# Tuning a minibinder against a DinB-like protein

The surface this binder covers is mostly helical, with adjoining loops and strand residues, and mixes aromatic side chains, histidines and charged groups. It belongs to a DinB-like domain-containing protein from Planococcus.

Target sequence: MEQQQVLQAFDDYEVYMESLQKTLSESDDAHKPIADGKWSIAQMVMHLAEWDRFIRSERLPHMEEGAHLDPLPEVDEFNRRAIDKADTMDFSSIVTQAIEERRLLRERLASATPSQWNAVFYVGDKNMTMGRYFGDLAEHDAHHFKQIDTFLT

Starting minibinder, 68 residues: MRRSRRARRALETLRRVAAEVRRTGSLSDEDRRAAKAAYRELVEAGEDFDQEVDSLYFYLFVEAGLGR

Computed backbone of the complex, before any changes:
């Protein structure tokens, strides 16, 4: 995905989150699981915020030509910790954190040069670029937004 | 609610592909396509708020490079 397309998707994320915060700031529905055994909206937003922070602080600095990224943390355990945090916070605060982490990540992506954007790095045996990595992250966000919209209608 | 038969088969596909990637460190084009299709089916079934489904997606599509 091109740099400007990713930056636009990140701007759409912020707009979406601001609207969601306004819609649900006074509602207990944000902490209700959307179905039995599924996450709540609050848990999902916190999950997105925690991954944005991890990627910005622990992955992005190492995305350079020829680099091999460290092994992933245990993804299930990471997600468990994120959703546990969400259960201790009010929804408006969770969304504020998600917006702030996305803005910080966007700032780093916006400053990337074409050389940095197109640098080939490795995750396991697979080569990767920033455009591919953050394009896939944005598609993950878009899938979640569709499910939230369906739940709220 | 219990998963539909299609959703269960899709989840089994994601699990198989993830196990193969963990074992070999690599991913065939065939498995990449199968995992993308399986995830799409899980999303259409409302399963992307499930922790296991999202963890498999993140592992495979964001960190392990399935999106290529």
């Amino acid at each position: 995905m091109e740099q400007q397309q990713v930056l636009q998707a990140f701007d759409d994320y912020e707009v979406y989150m601001e609207s969601l915060q306004k819609t649900l700031s006074e509602s207990d529905d944000a902490h209700k699981p959307i179905a039995d055994g599924k996450w709540s909206i609050a848990q999902m937003v916190m999950h997105l915020a925690e991954w944005d922070r991890f990627i910005r602080s622990e992955r992005l600095p190492h995305m350079e030509e020829g680099a091999h990224l460290d092994p992933l943390p245990e993804v299930d355990e990471f997600n468990r910790r994120a959703i546990d945090k969400a259960d201790t916070m009010d929804f408006s605060s969770i969304v504020t954190q998600a917006i702030e982490e996305r803005r910080l990540l966007r700032e780093r992506l916006a400053s990337a040069t074409p050389s940095q954007w197109n640098a080939v790095f490795y995750v396991g045996d697979k080569n990767m670029t920033m455009g591919r990595y953050f394009g896939d992250l944005a598609e993950h966000d878009a899938h979640h937004f569709k499910q939230i919209d369906t739940f709220l209608t | 609610m219990r998963r539909s038969r299609r959703a269960r088969r899709a989840l089994e596909t994601l699990r198989r592909v993830a196990a193969e990637v963990r074992r070999t460190g690599s991913l065939s084009d065939e498995d990449r396509r199968a995992a993308k299709a399986a995830y799409r089916e899980l999303v259409e079934a409302g399963e992307d708020f499930d922790q296991e489904v999202d963890s498999l997606y993140f592992y495979l599509f964001v960190e392990a490079g399935l999106g290529r």

All structures and binding outcomes here are computed predictions, not measurements. Each mutant is compared with the template, the best design so far, and replaces it only if superior. Residues belong to the binder unless marked as the target's.

## 1. F49->Y

What does adding a hydroxyl to loop residue F49 do?

It brings a large predicted loss. F49 nestles among target I34, W39, S40, M44, Q147 and I148, and its backbone hydrogen-bonds to that of target W39. This largely nonpolar pocket may not accommodate a hydroxyl, though the mutant cannot be placed reliably enough to tell.

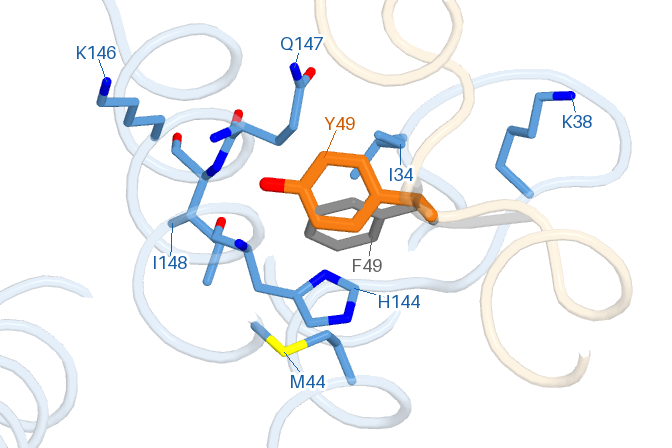
F49->Y overlaid on the template's pose, with the old side chain gray, the new one orange, and target residues including I34, M44 and I148 blue. Dashes in these pictures mark polar contacts in a single prediction; the text follows the consensus of the predictions, so the two can differ.

## 2. E47->W

How does tryptophan fare in place of loop residue E47?

It is predicted to impair binding. E47 forms a salt bridge with target K38, which tryptophan cannot do. That is a plausible cause, but the mutant's binding position is uncertain.

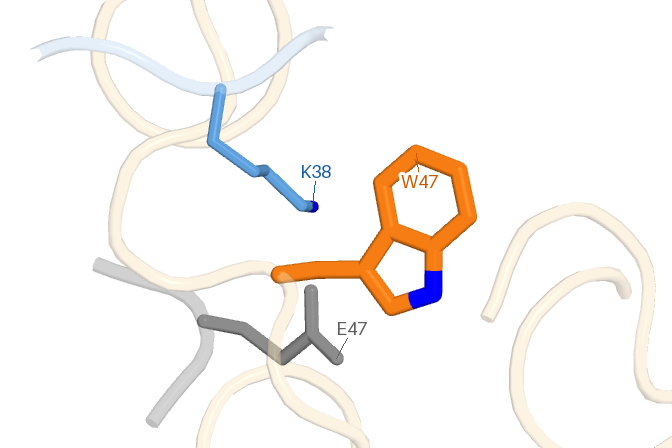
E47->W with target K38.

## 3. K36->Q

What follows when glutamine replaces K36 in helix 2?

Predicted binding is essentially unchanged. Neither side chain touches the target consistently, so the charge appears to matter little.

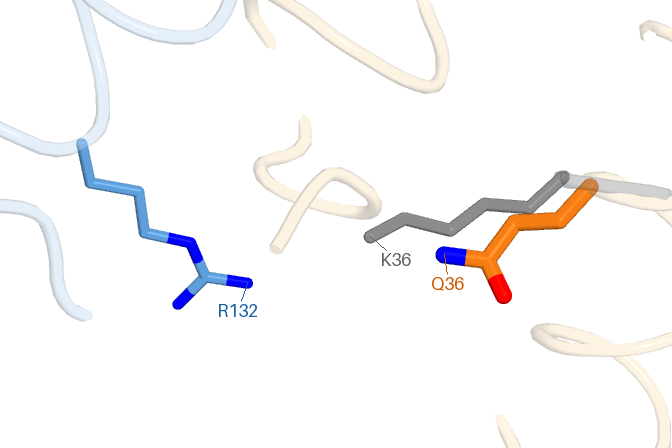
K36->Q with target R132.

## 4. R3->Y

Does exchanging loop residue R3 for tyrosine matter?

The predicted effect is neutral. R3 lies near target K38, another positive charge, whereas tyrosine only grazes it. Removing this apparent repulsion brings no clear benefit.

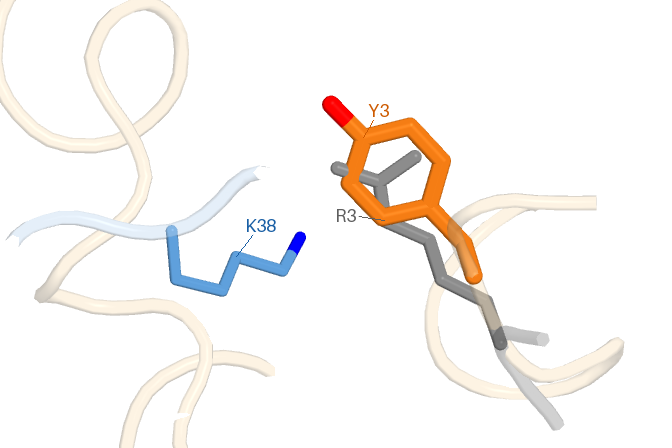
R3->Y with target K38.

## 5. E63->F

What happens when E63 in helix 3 becomes phenylalanine?

The mutant is about level by the score. E63 makes a salt bridge with target R59, hydrogen-bonds to target Y133 and rests against target L72. Phenylalanine keeps only the last contact. A new hydrogen bond from S26 to target D125 may partly compensate.

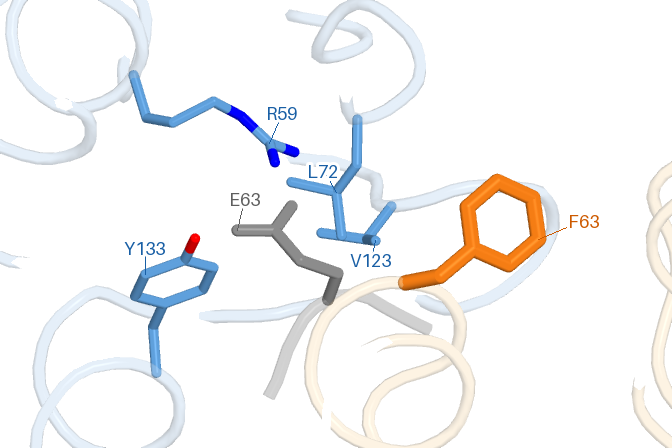
E63->F with target R59, L72 and Y133.

## 6. Q51->A

What comes of trimming Q51 in helix 3 to alanine?

There is no clear predicted gain or loss. Alanine still touches target W39 but gives up a hydrogen bond to target R80, which seems dispensable in this pose.

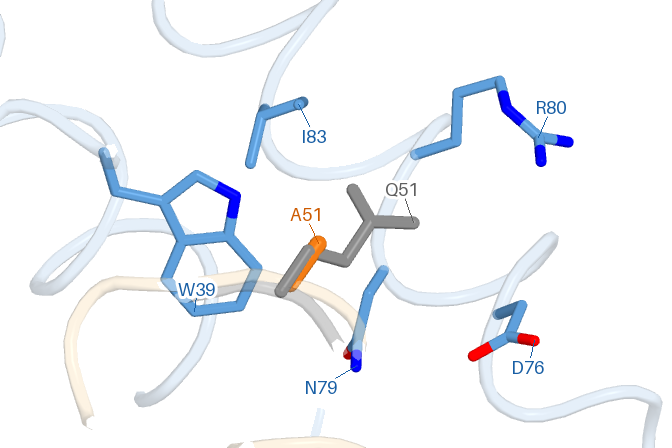
Q51->A with target W39, D76 and R80.

## 7. Y57->F

How does the complex respond when Y57 in helix 3 loses its hydroxyl?

The substitution is predicted to stabilize it greatly, and this mutant becomes the template. Tyrosine hydrogen-bonds to the backbone of target D136 and leans on target H140. Phenylalanine lies against both target H140 and H143.

The binder also shifts: Y39 now hydrogen-bonds to target Q147, and Q51 to target W39 and D76, while D54 loses its bond to target H47. The hydroxyl may have been holding the binder in a less favorable position.

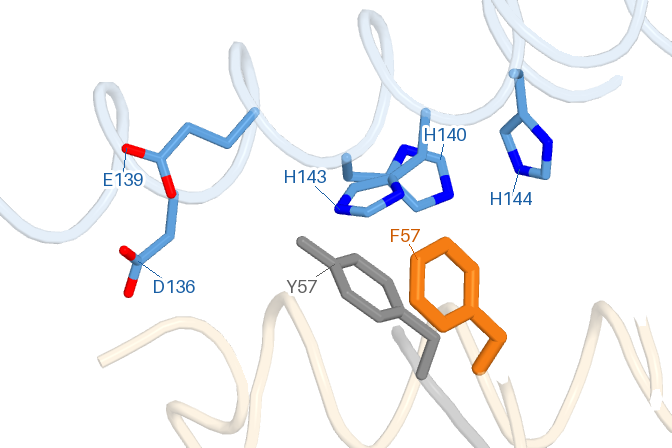
Y57->F with target D136, H140 and H143.

## 8. Q51->F

What does phenylalanine do at position 51 of the new template?

Its predicted effect is strongly negative. The ring reaches target N79, R80 and I83 but cannot make glutamine's hydrogen bonds to target W39 and D76. Since alanine is tolerated in the starting design, either bulk is the problem or these bonds matter in the shifted pose.

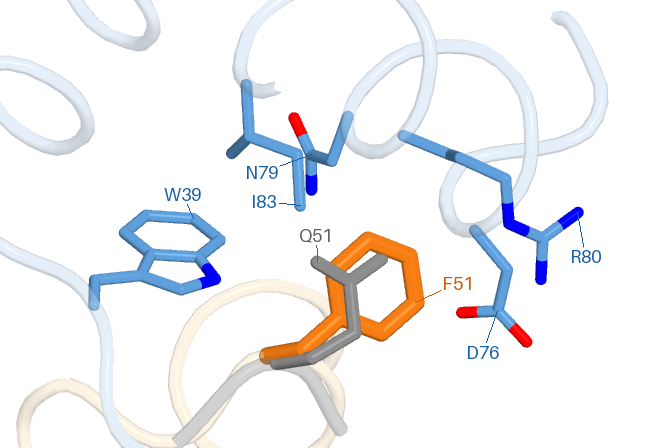
Q51->F with target W39, D76, N79, R80 and I83.

## 9. Y39->R

How does arginine compare with Y39 in helix 2?

It is far inferior by the score. Arginine settles against target H143, and the hydrogen bond to target Q147 disappears. F57 also loses contact with target H140, suggesting that the disturbance spreads to helix 3.

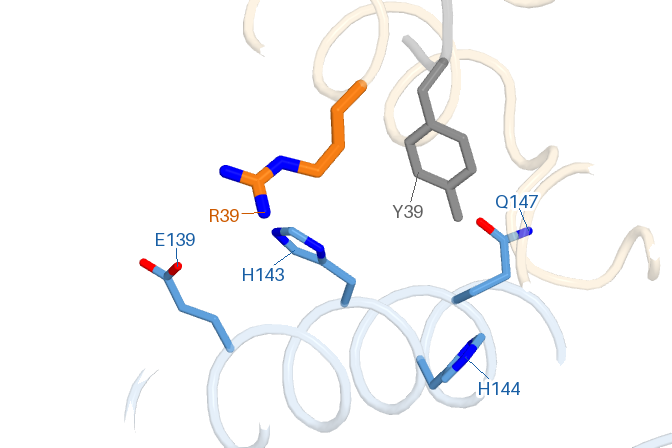
Y39->R with target H143 and Q147.

## 10. D54->L

What if D54 in helix 3 becomes a nonpolar leucine?

Predicted binding hardly moves. Aspartate touches target W39 and H144, while leucine touches target W39 and M44. One packing arrangement seems to stand in for the other, with no need for a charge.

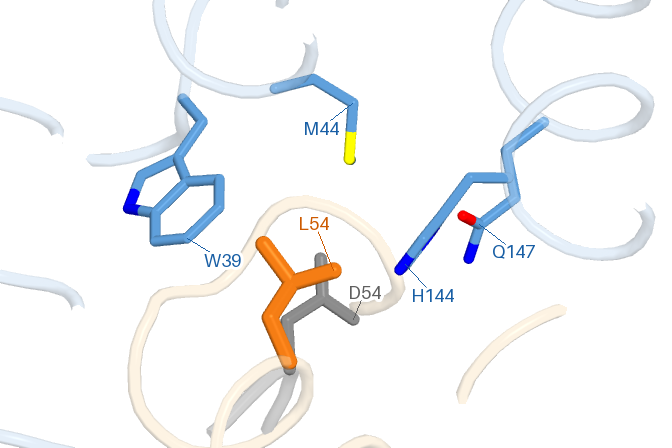
D54->L with target W39, M44 and H144.

## 11. A64->M

What results from lengthening A64 in helix 3 to methionine?

This is predicted to destabilize the complex. Alanine just brushes target K126, and methionine finds no lasting partner. The cost may be indirect, as hydrogen bonds from G25 to target D125 and from Y39 to target Q147 vanish, although other contacts form.

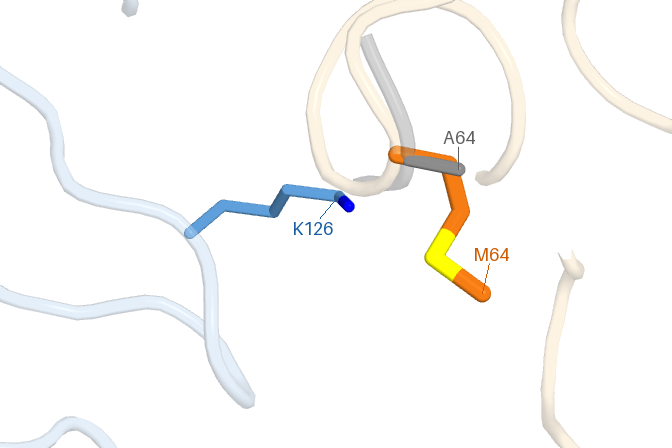
A64->M with target K126.

## 12. D48->E

Does extending loop residue D48 by one carbon make a difference?

It gives a predicted loss. Glutamate stays against target Q147 and adds a hydrogen bond to it, while Y39 loses its own bond there. The two side chains may compete for one partner.

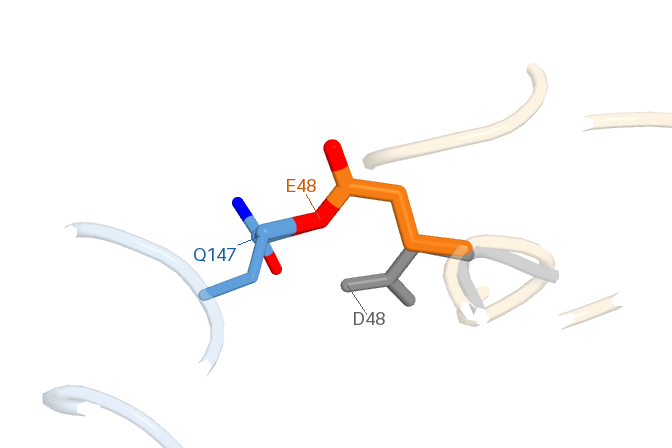
D48->E with target Q147.

## 13. R68->D

What does reversing the charge of the C-terminal R68 do?

It is predicted to impair binding severely. Arginine lies against target R132 despite their like charges, and aspartate scarcely reaches it. Lost packing and the loss of the backbone bond between G25 and target D125 may contribute in this template.

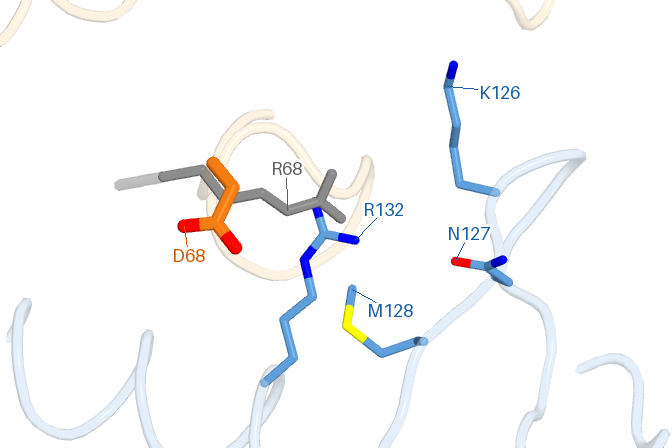
R68->D with target K126, M128 and R132.

## 14. E63->D

How does shortening E63 in helix 3 to aspartate turn out?

The predicted loss is large. The salt bridge to target R59 survives and a hydrogen bond to target Y133 forms, but contacts with target L72, V123 and K126 go and the binder shifts. Phenylalanine, tolerated earlier, still touches target L72, so reach may matter more than charge.

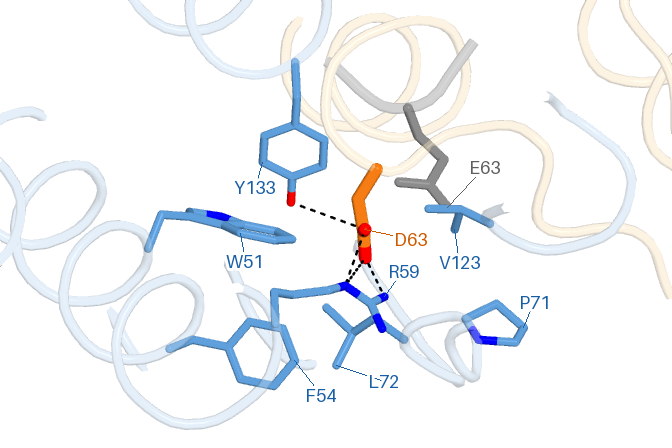
E63->D with target R59, L72, V123 and Y133.

## 15. F49->Q

What happens with glutamine at loop position 49?

The substitution is predicted to destabilize the complex sharply. Glutamine hydrogen-bonds to target Q147 but loses the packing against target W39, S40 and I148, along with the backbone bond to target W39. Together with the tyrosine result, this suggests a pocket suited to a plain hydrophobic ring.

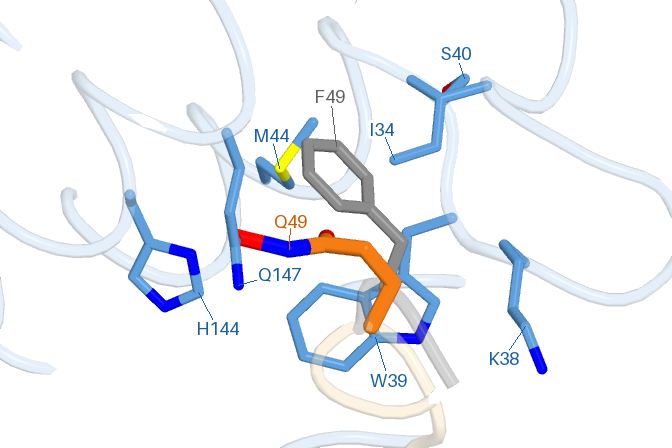
F49->Q with target I34, W39, M44 and Q147.

## 16. D48->A

How does alanine fare in place of loop residue D48?

It is predicted to improve binding, and this mutant becomes the template. Alanine still touches target Q147, while F49 loses its contact with that residue. The contacts do not explain the gain, though the glutamate result also fits a preference for something small and neutral.

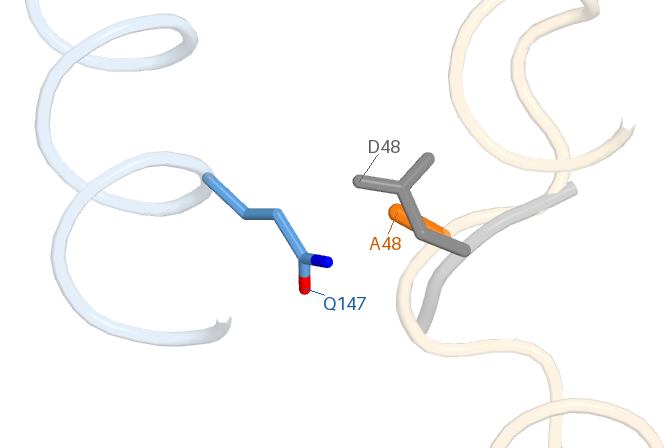
D48->A with target Q147.

## 17. R68->D

What does the C-terminal charge reversal do with A48 in place?

The predicted effect is now neutral, so the template stays. Here R68 has a salt bridge to target D136 and sits against the like-charged target R132. Aspartate pairs with target R132 instead, perhaps an even trade. A substitution's outcome can thus depend on its template.

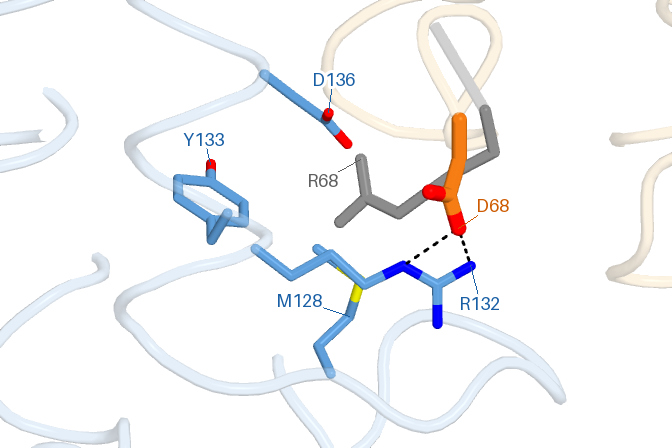
R68->D with target R132 and D136.

## What this target wants

The best design carries D48->A/Y57->F and is far superior to the start by the score, with a confidently modelled interface.

Final sequence: MRRSRRARRALETLRRVAAEVRRTGSLSDEDRRAAKAAYRELVEAGEAFDQEVDSLFFYLFVEAGLGR

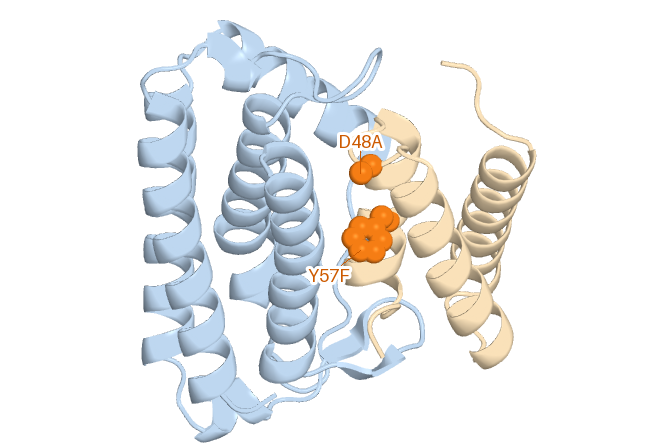
The final complex, with the target pale blue, the binder pale orange and the side chains from D48->A/Y57->F as orange spheres.

The predictions favor phenylalanine without an added hydroxyl at two sites: F49 in the pocket around target I34, W39, M44 and I148, and F57 against target H140 and H143. F58, F61 and V62 extend the hydrophobic face, though no mutant tests them.

Around this core, they favor Y39 bonding to target Q147, E47 pairing with target K38, and a small neutral residue at 48. Glutamine suits position 51, and position 63 appears to need enough length to reach target L72. Positions 3, 36 and 54 tolerate the substitutions tried.

The predictions argue against glutamine at 49, arginine at 39, glutamate at 48, aspartate at 63, and the bulkier residues tried at 47, 51 and 64. Aspartate at 68 is neutral at best.